User: The target is a bacterial BON domain-containing protein: MPSPITPFVDEAESLQIDDLTVENQTDRVSLYGSLALTRDKQGLARARELKALVDSVVAALEYDETLPDAVATKPPDQVPNPFG

The starting antibody Fv, numbered sequentially along each chain, is: VH: EVQLQQSGPELVQPGASVKISCKTSGYTFTDYSIHWVKQSHGKSLEWIGGIYPGDGDTSYKQSFKDKATLTVDKSSSTAYMELNSLTSEDSAVYYCATRGLSYWGQGTLVTVSA VL: DILLTQSPAILSVSPGERVSFSCRASQSIRLWLHWFQQRINGSPRLLIEYASRLASGIPSRFSGSGSGTDFTLTINSVESEDIADYYCQQGSALPYTFGSGTKLEIK

Reply: All structures and outcomes here are predictions, with no measured affinities behind them.

User: Heavy-chain Ser33 hydrogen-bonds to target Glu62, heavy-chain Asp31 grazes it, and light-chain Ala55 grazes target Glu65. Does heavy-chain Asp31Ser/Ser33Arg with light-chain Ala55Asn loosen the hold?

Reply: Yes, the predicted hold is reduced, and no reliable pose emerges. Arginine may be too long to replace serine, but the edits aren't separated.

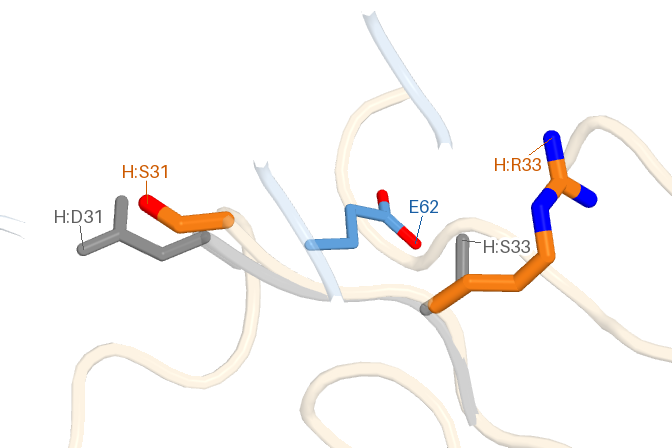
Heavy-chain Asp31Ser/Ser33Arg on the earlier pose near target Glu62, with old side chains gray, new ones orange and target residues blue. Each close-up shows one of several predicted models, with close polar atoms joined by dashes; the description keeps to bonds found in a majority of the models.

User: Light-chain Ser92 in CDR-L3 hydrogen-bonds through its backbone to target Ser3. Does Ser92Val strengthen binding?

Reply: No, predicted binding weakens, and the pose is uncertain. Branched valine may disturb the backbone pairing.

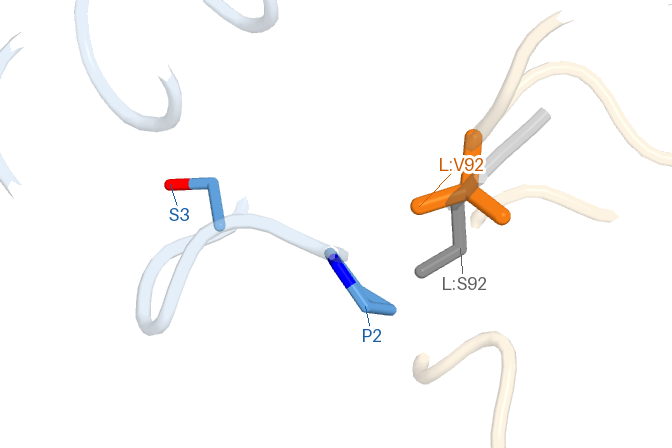
Light-chain Ser92Val near target Pro2 and Ser3.

User: Heavy-chain Gly100 in CDR-H3 shares a backbone hydrogen bond with target Glu62. Would you keep Gly100Thr or drop it?

Reply: Drop it; modelled binding suffers, without a dependable pose. This close approach may leave no room for threonine.

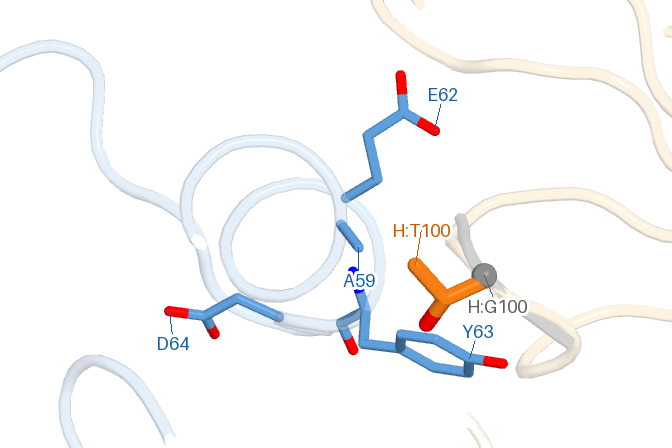
Heavy-chain Gly100Thr on the earlier pose near target Ala59, Glu62, Tyr63 and Asp64.

User: Heavy-chain Tyr32 rests against target Glu62 and Leu67, heavy-chain Tyr52 has no stable contact, and light-chain Ser56's backbone bonds to target Glu65. Does heavy-chain Tyr32Phe/Tyr52Gly with light-chain Ser56Thr reduce the hold?

Reply: Yes, the computed hold weakens. With no trustworthy pose, the contacts can't identify the cause.

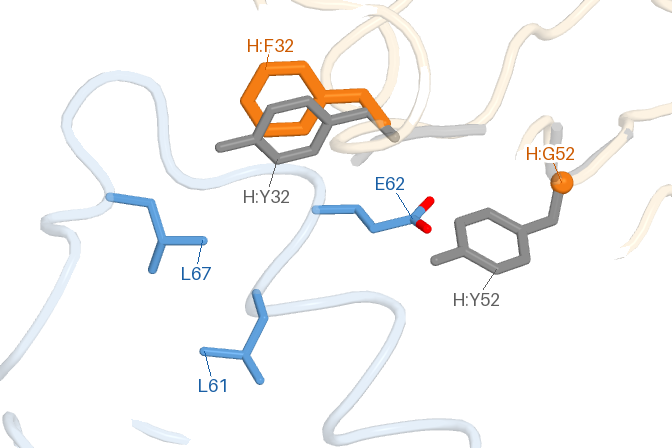
Heavy-chain Tyr32Phe/Tyr52Gly on the earlier pose near target Leu61, Glu62 and Leu67.

User: Heavy-chain Ser33 bonds to target Glu62, heavy-chain Arg99 to the backbone of target Asp64 and Glu65, and light-chain Arg53 leans on target Val9. Does heavy-chain Ser33Ile/Arg99Lys with light-chain Arg53Leu strengthen binding?

Reply: No, predicted binding gets weaker, and placement is unreliable. Isoleucine lacks serine's hydrogen-bonding hydroxyl, though any of these edits could contribute.

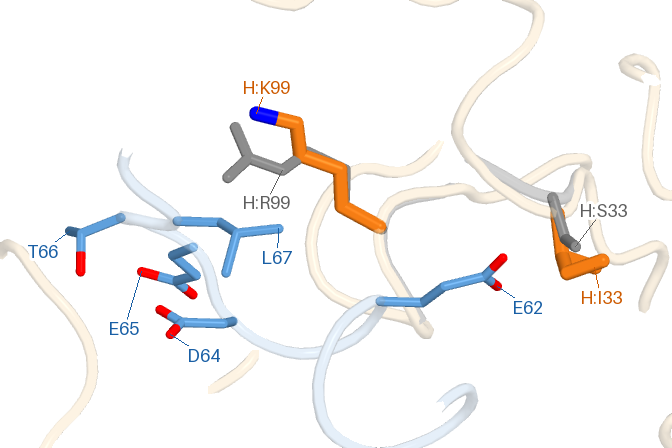
Heavy-chain Ser33Ile/Arg99Lys on the earlier pose near target Glu62, Asp64, Glu65 and Leu67.

User: Light-chain Leu31 in CDR-L1 touches target Thr6 and bonds to it through its backbone. Keep Leu31Lys or drop it?

Reply: Either way; predicted binding hardly shifts, so the starting design remains the running best. Lysine preserves both contacts, probably because the bond needs no particular side chain. Hydrogen bonds from heavy-chain Gly100 and light-chain Ser56 disappear.

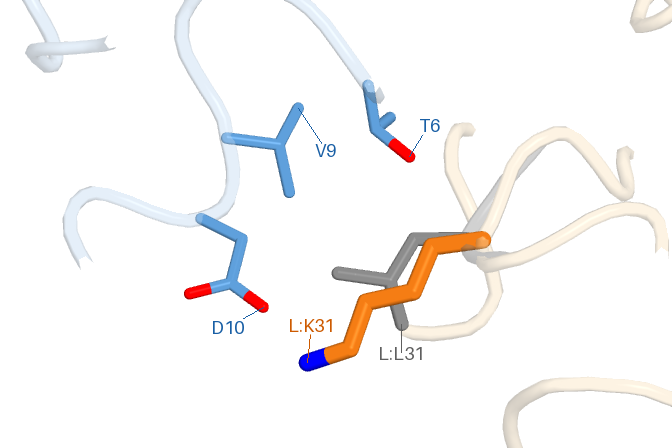
Light-chain Leu31Lys near target Thr6, Val9 and Asp10.

User: Light-chain Glu49, in the framework, sits close to target Glu65. Does Glu49Ser loosen the hold?

Reply: No, the predicted hold becomes firmer, making this candidate the running best. Serine only brushes target Tyr63, so the gain likely comes from removing repulsion between negative charges.

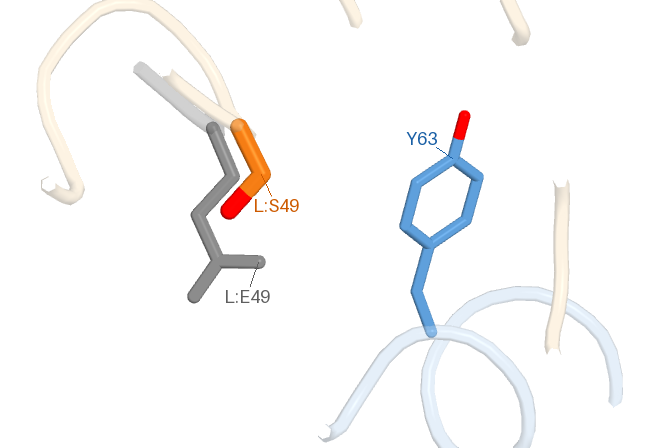
Light-chain Glu49Ser near target Tyr63.

User: Heavy-chain Ser102 in CDR-H3 now just skims target Tyr63 and Glu65. Does Ser102Ala strengthen binding?

Reply: No, computed binding stays about the same, and serine stays. Alanine settles against target Tyr63, suggesting the hydroxyl contributes little here.

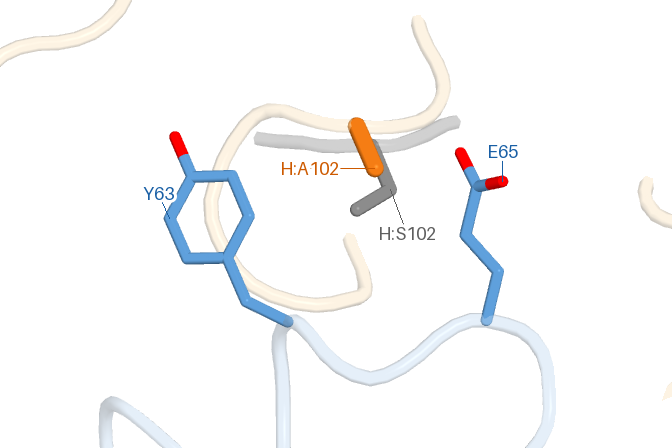
Heavy-chain Ser102Ala near target Tyr63 and Glu65.

User: Heavy-chain Ser33 in CDR-H1 bonds to target Glu62 through both backbone and side chain. Keep Ser33Asn or drop it?

Reply: Drop it; predicted binding suffers. Asparagine touches target Glu62 but loses both bonds. Polarity alone seems insufficient, and serine's short reach probably matters.

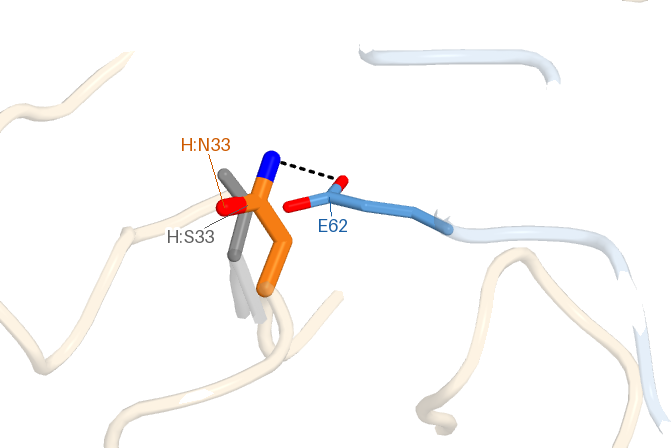
Heavy-chain Ser33Asn near target Glu62.

User: Does heavy-chain Ser102Arg, replacing that light contact with target Tyr63 and Glu65, reduce the hold?

Reply: No, the modelled hold becomes far firmer, and this is the new running best. Arginine lies against both residues, hydrogen-bonds to target Tyr63's backbone and forms a salt bridge with target Glu65. Its length and positive charge likely supply what serine and alanine cannot. Heavy-chain Arg99 and light-chain Ser56 also gain hydrogen bonds.

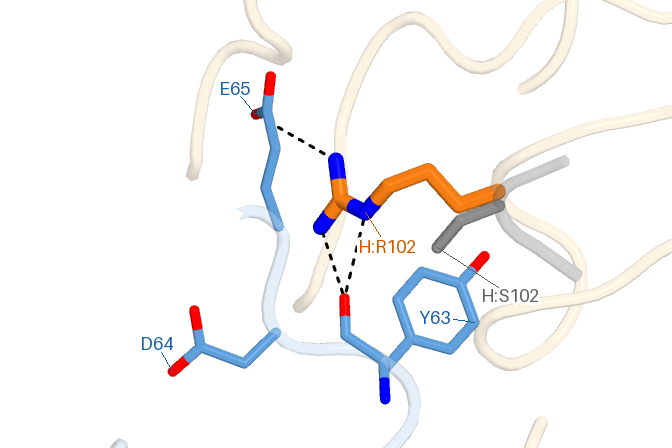
Heavy-chain Ser102Arg near target Tyr63, Asp64 and Glu65.

User: Heavy-chain Arg99 in CDR-H3 now bonds to the backbone of target Glu62 and Asp64. Does Arg99Gly strengthen binding?

Reply: No, predicted binding weakens. Glycine only grazes target Glu62 and Tyr63, and the loss of both bonds and bulk, with nothing replacing them, probably explains it.

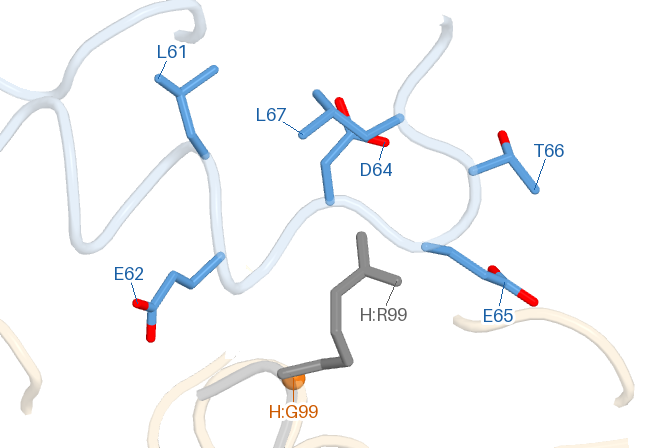
Heavy-chain Arg99Gly near target Glu62, Asp64 and Glu65.

User: Heavy-chain Arg99 makes those same bonds, and heavy-chain Tyr32 touches target Glu62 and Leu67. Light-chain Arg30 contacts target Pro4 and Ile5 and salt-bridges target Glu13. Keep heavy-chain Tyr32Arg/Arg99Phe with light-chain Arg30His, or drop it?

Reply: Keep it; predicted binding improves, giving a new running best. Heavy-chain Arg32 takes over the bonds to the backbone of target Glu62 and Asp64, while heavy-chain Phe99 rests on target Glu65. Light-chain His30 retains a bond to target Pro4's backbone and hydrogen-bonds to target Glu13. The handover may free heavy-chain position 99 for packing, but no edit can be credited alone.

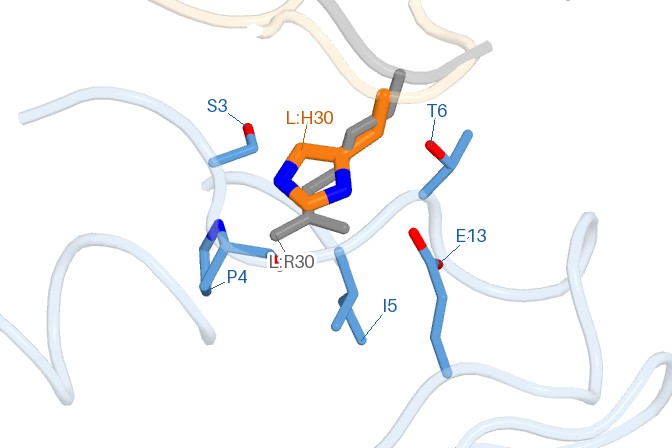
Light-chain Arg30His near target Pro4, Ile5 and Glu13.

User: Light-chain Tyr50 in CDR-L2 nestles against target Thr6, Val9 and Tyr63. Does Tyr50Thr loosen the hold?

Reply: Yes, the predicted hold is greatly reduced. Threonine makes no lasting contact, the pose shifts, and heavy-chain Ser33 loses its bonds to target Glu62, despite new contacts elsewhere. The ring apparently bridges two stretches of the target.

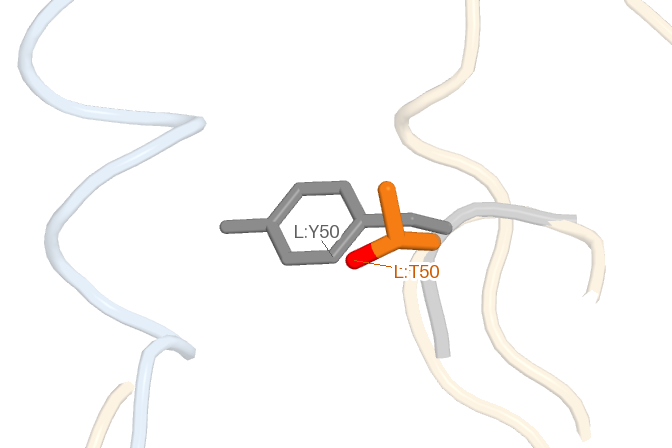
Light-chain Tyr50Thr, with the old binder laid onto the new pose and no target residue close enough to draw.

User: Heavy-chain Tyr52 in CDR-H2 only brushes target Glu62. Does Tyr52Phe strengthen binding?

Reply: No, modelled binding stays about the same, and tyrosine remains. Phenylalanine makes the same faint contact, so the hydroxyl seems dispensable.

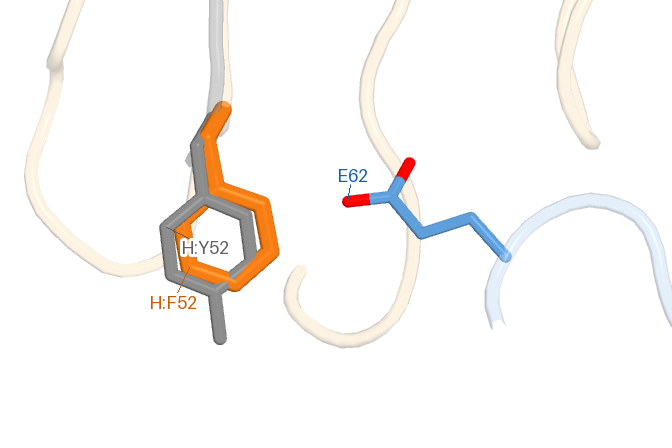
Heavy-chain Tyr52Phe near target Glu62.

User: Would you keep or drop light-chain Tyr50Ser, replacing the ring that meets target Thr6, Val9 and Tyr63?

Reply: Drop it; predicted binding suffers greatly. Serine loses those contacts and the pose moves again, pulling heavy-chain Arg102 off its packing with target Tyr63. Like threonine, it is probably too small to span the gap.

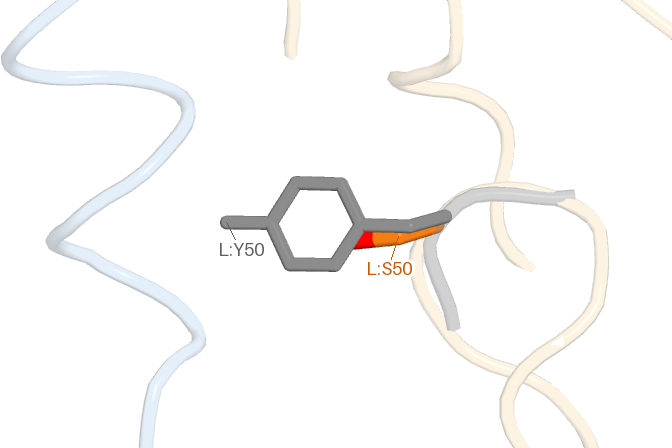
Light-chain Tyr50Ser, with the old binder laid onto the new pose and no target residue near enough to show.

User: Heavy-chain Phe99 lies against target Glu65. Does Phe99Tyr reduce the hold?

Reply: No, the computed hold is essentially unaffected, so phenylalanine stays. Tyrosine also reaches target Asp64, and light-chain Trp32 gains a bond to target Ser3, but either ring seems sufficient.

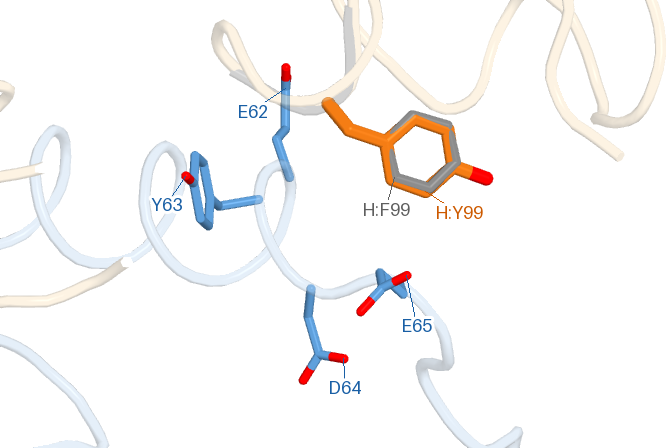
Heavy-chain Phe99Tyr near target Glu62, Tyr63, Asp64 and Glu65.

User: Heavy-chain Tyr52 still just grazes target Glu62. Does Tyr52Lys strengthen binding?

Reply: No, predicted binding gets far weaker. Lysine finds no stable target contact, although light-chain Trp32 gains a bond to target Ser3. The contacts don't explain so large a drop; perhaps an aromatic ring supports the loop.

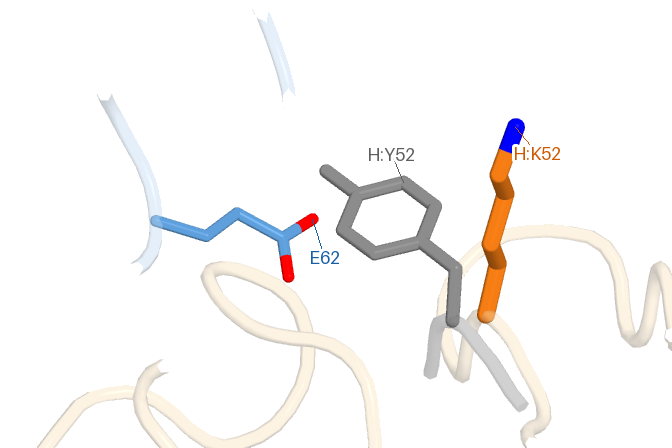
Heavy-chain Tyr52Lys near target Glu62.

User: Which design is best overall?

Reply: The one carrying heavy-chain Tyr32Arg/Arg99Phe/Ser102Arg and light-chain Arg30His/Glu49Ser. It is predicted to bind far better than the start, with a confidently modelled interface.

Its sequence is: VH: EVQLQQSGPELVQPGASVKISCKTSGYTFTDRSIHWVKQSHGKSLEWIGGIYPGDGDTSYKQSFKDKATLTVDKSSSTAYMELNSLTSEDSAVYYCATFGLRYWGQGTLVTVSA VL: DILLTQSPAILSVSPGERVSFSCRASQSIHLWLHWFQQRINGSPRLLISYASRLASGIPSRFSGSGSGTDFTLTINSVESEDIADYYCQQGSALPYTFGSGTKLEIK

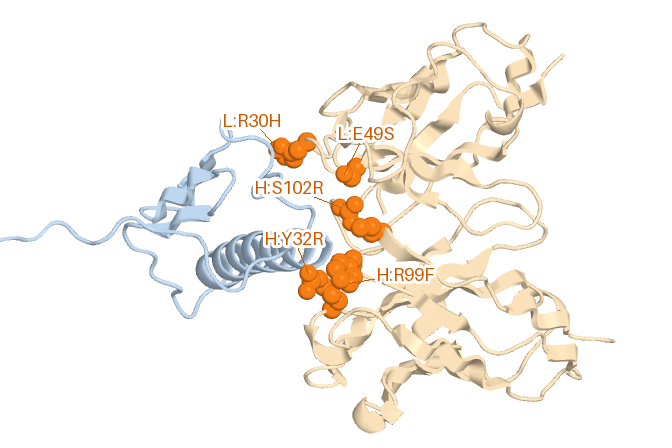
The whole final complex, with the target pale blue, the binder pale orange and side chains that differ from the start as orange spheres.

User: What does this target want from a binder?

Reply: Along the target's acidic stretch from Glu62 to Glu65, the predictions favor a long, positive arginine at heavy-chain 102, a small serine at heavy-chain 33 and a neutral serine at light-chain 49. They also favor heavy-chain Arg32 for backbone hydrogen bonds and a ring at heavy-chain 99, though these arrive together with light-chain His30.

Light-chain Tyr50 ties target Tyr63 to the target's N-terminal loop and appears to need its bulk. Light-chain His30, Leu31, Trp32 and Ser92 line that loop, with the broad, unvaried tryptophan also reaching the target helix at Ser56, Ala59 and Ala60.

The predictions favor keeping a ring at heavy-chain 52 and avoiding negative charge beside target Glu65, small residues at light-chain 50, and branched side chains at heavy-chain 100 or light-chain 92. Positive charge seems to help only where it finds a partner.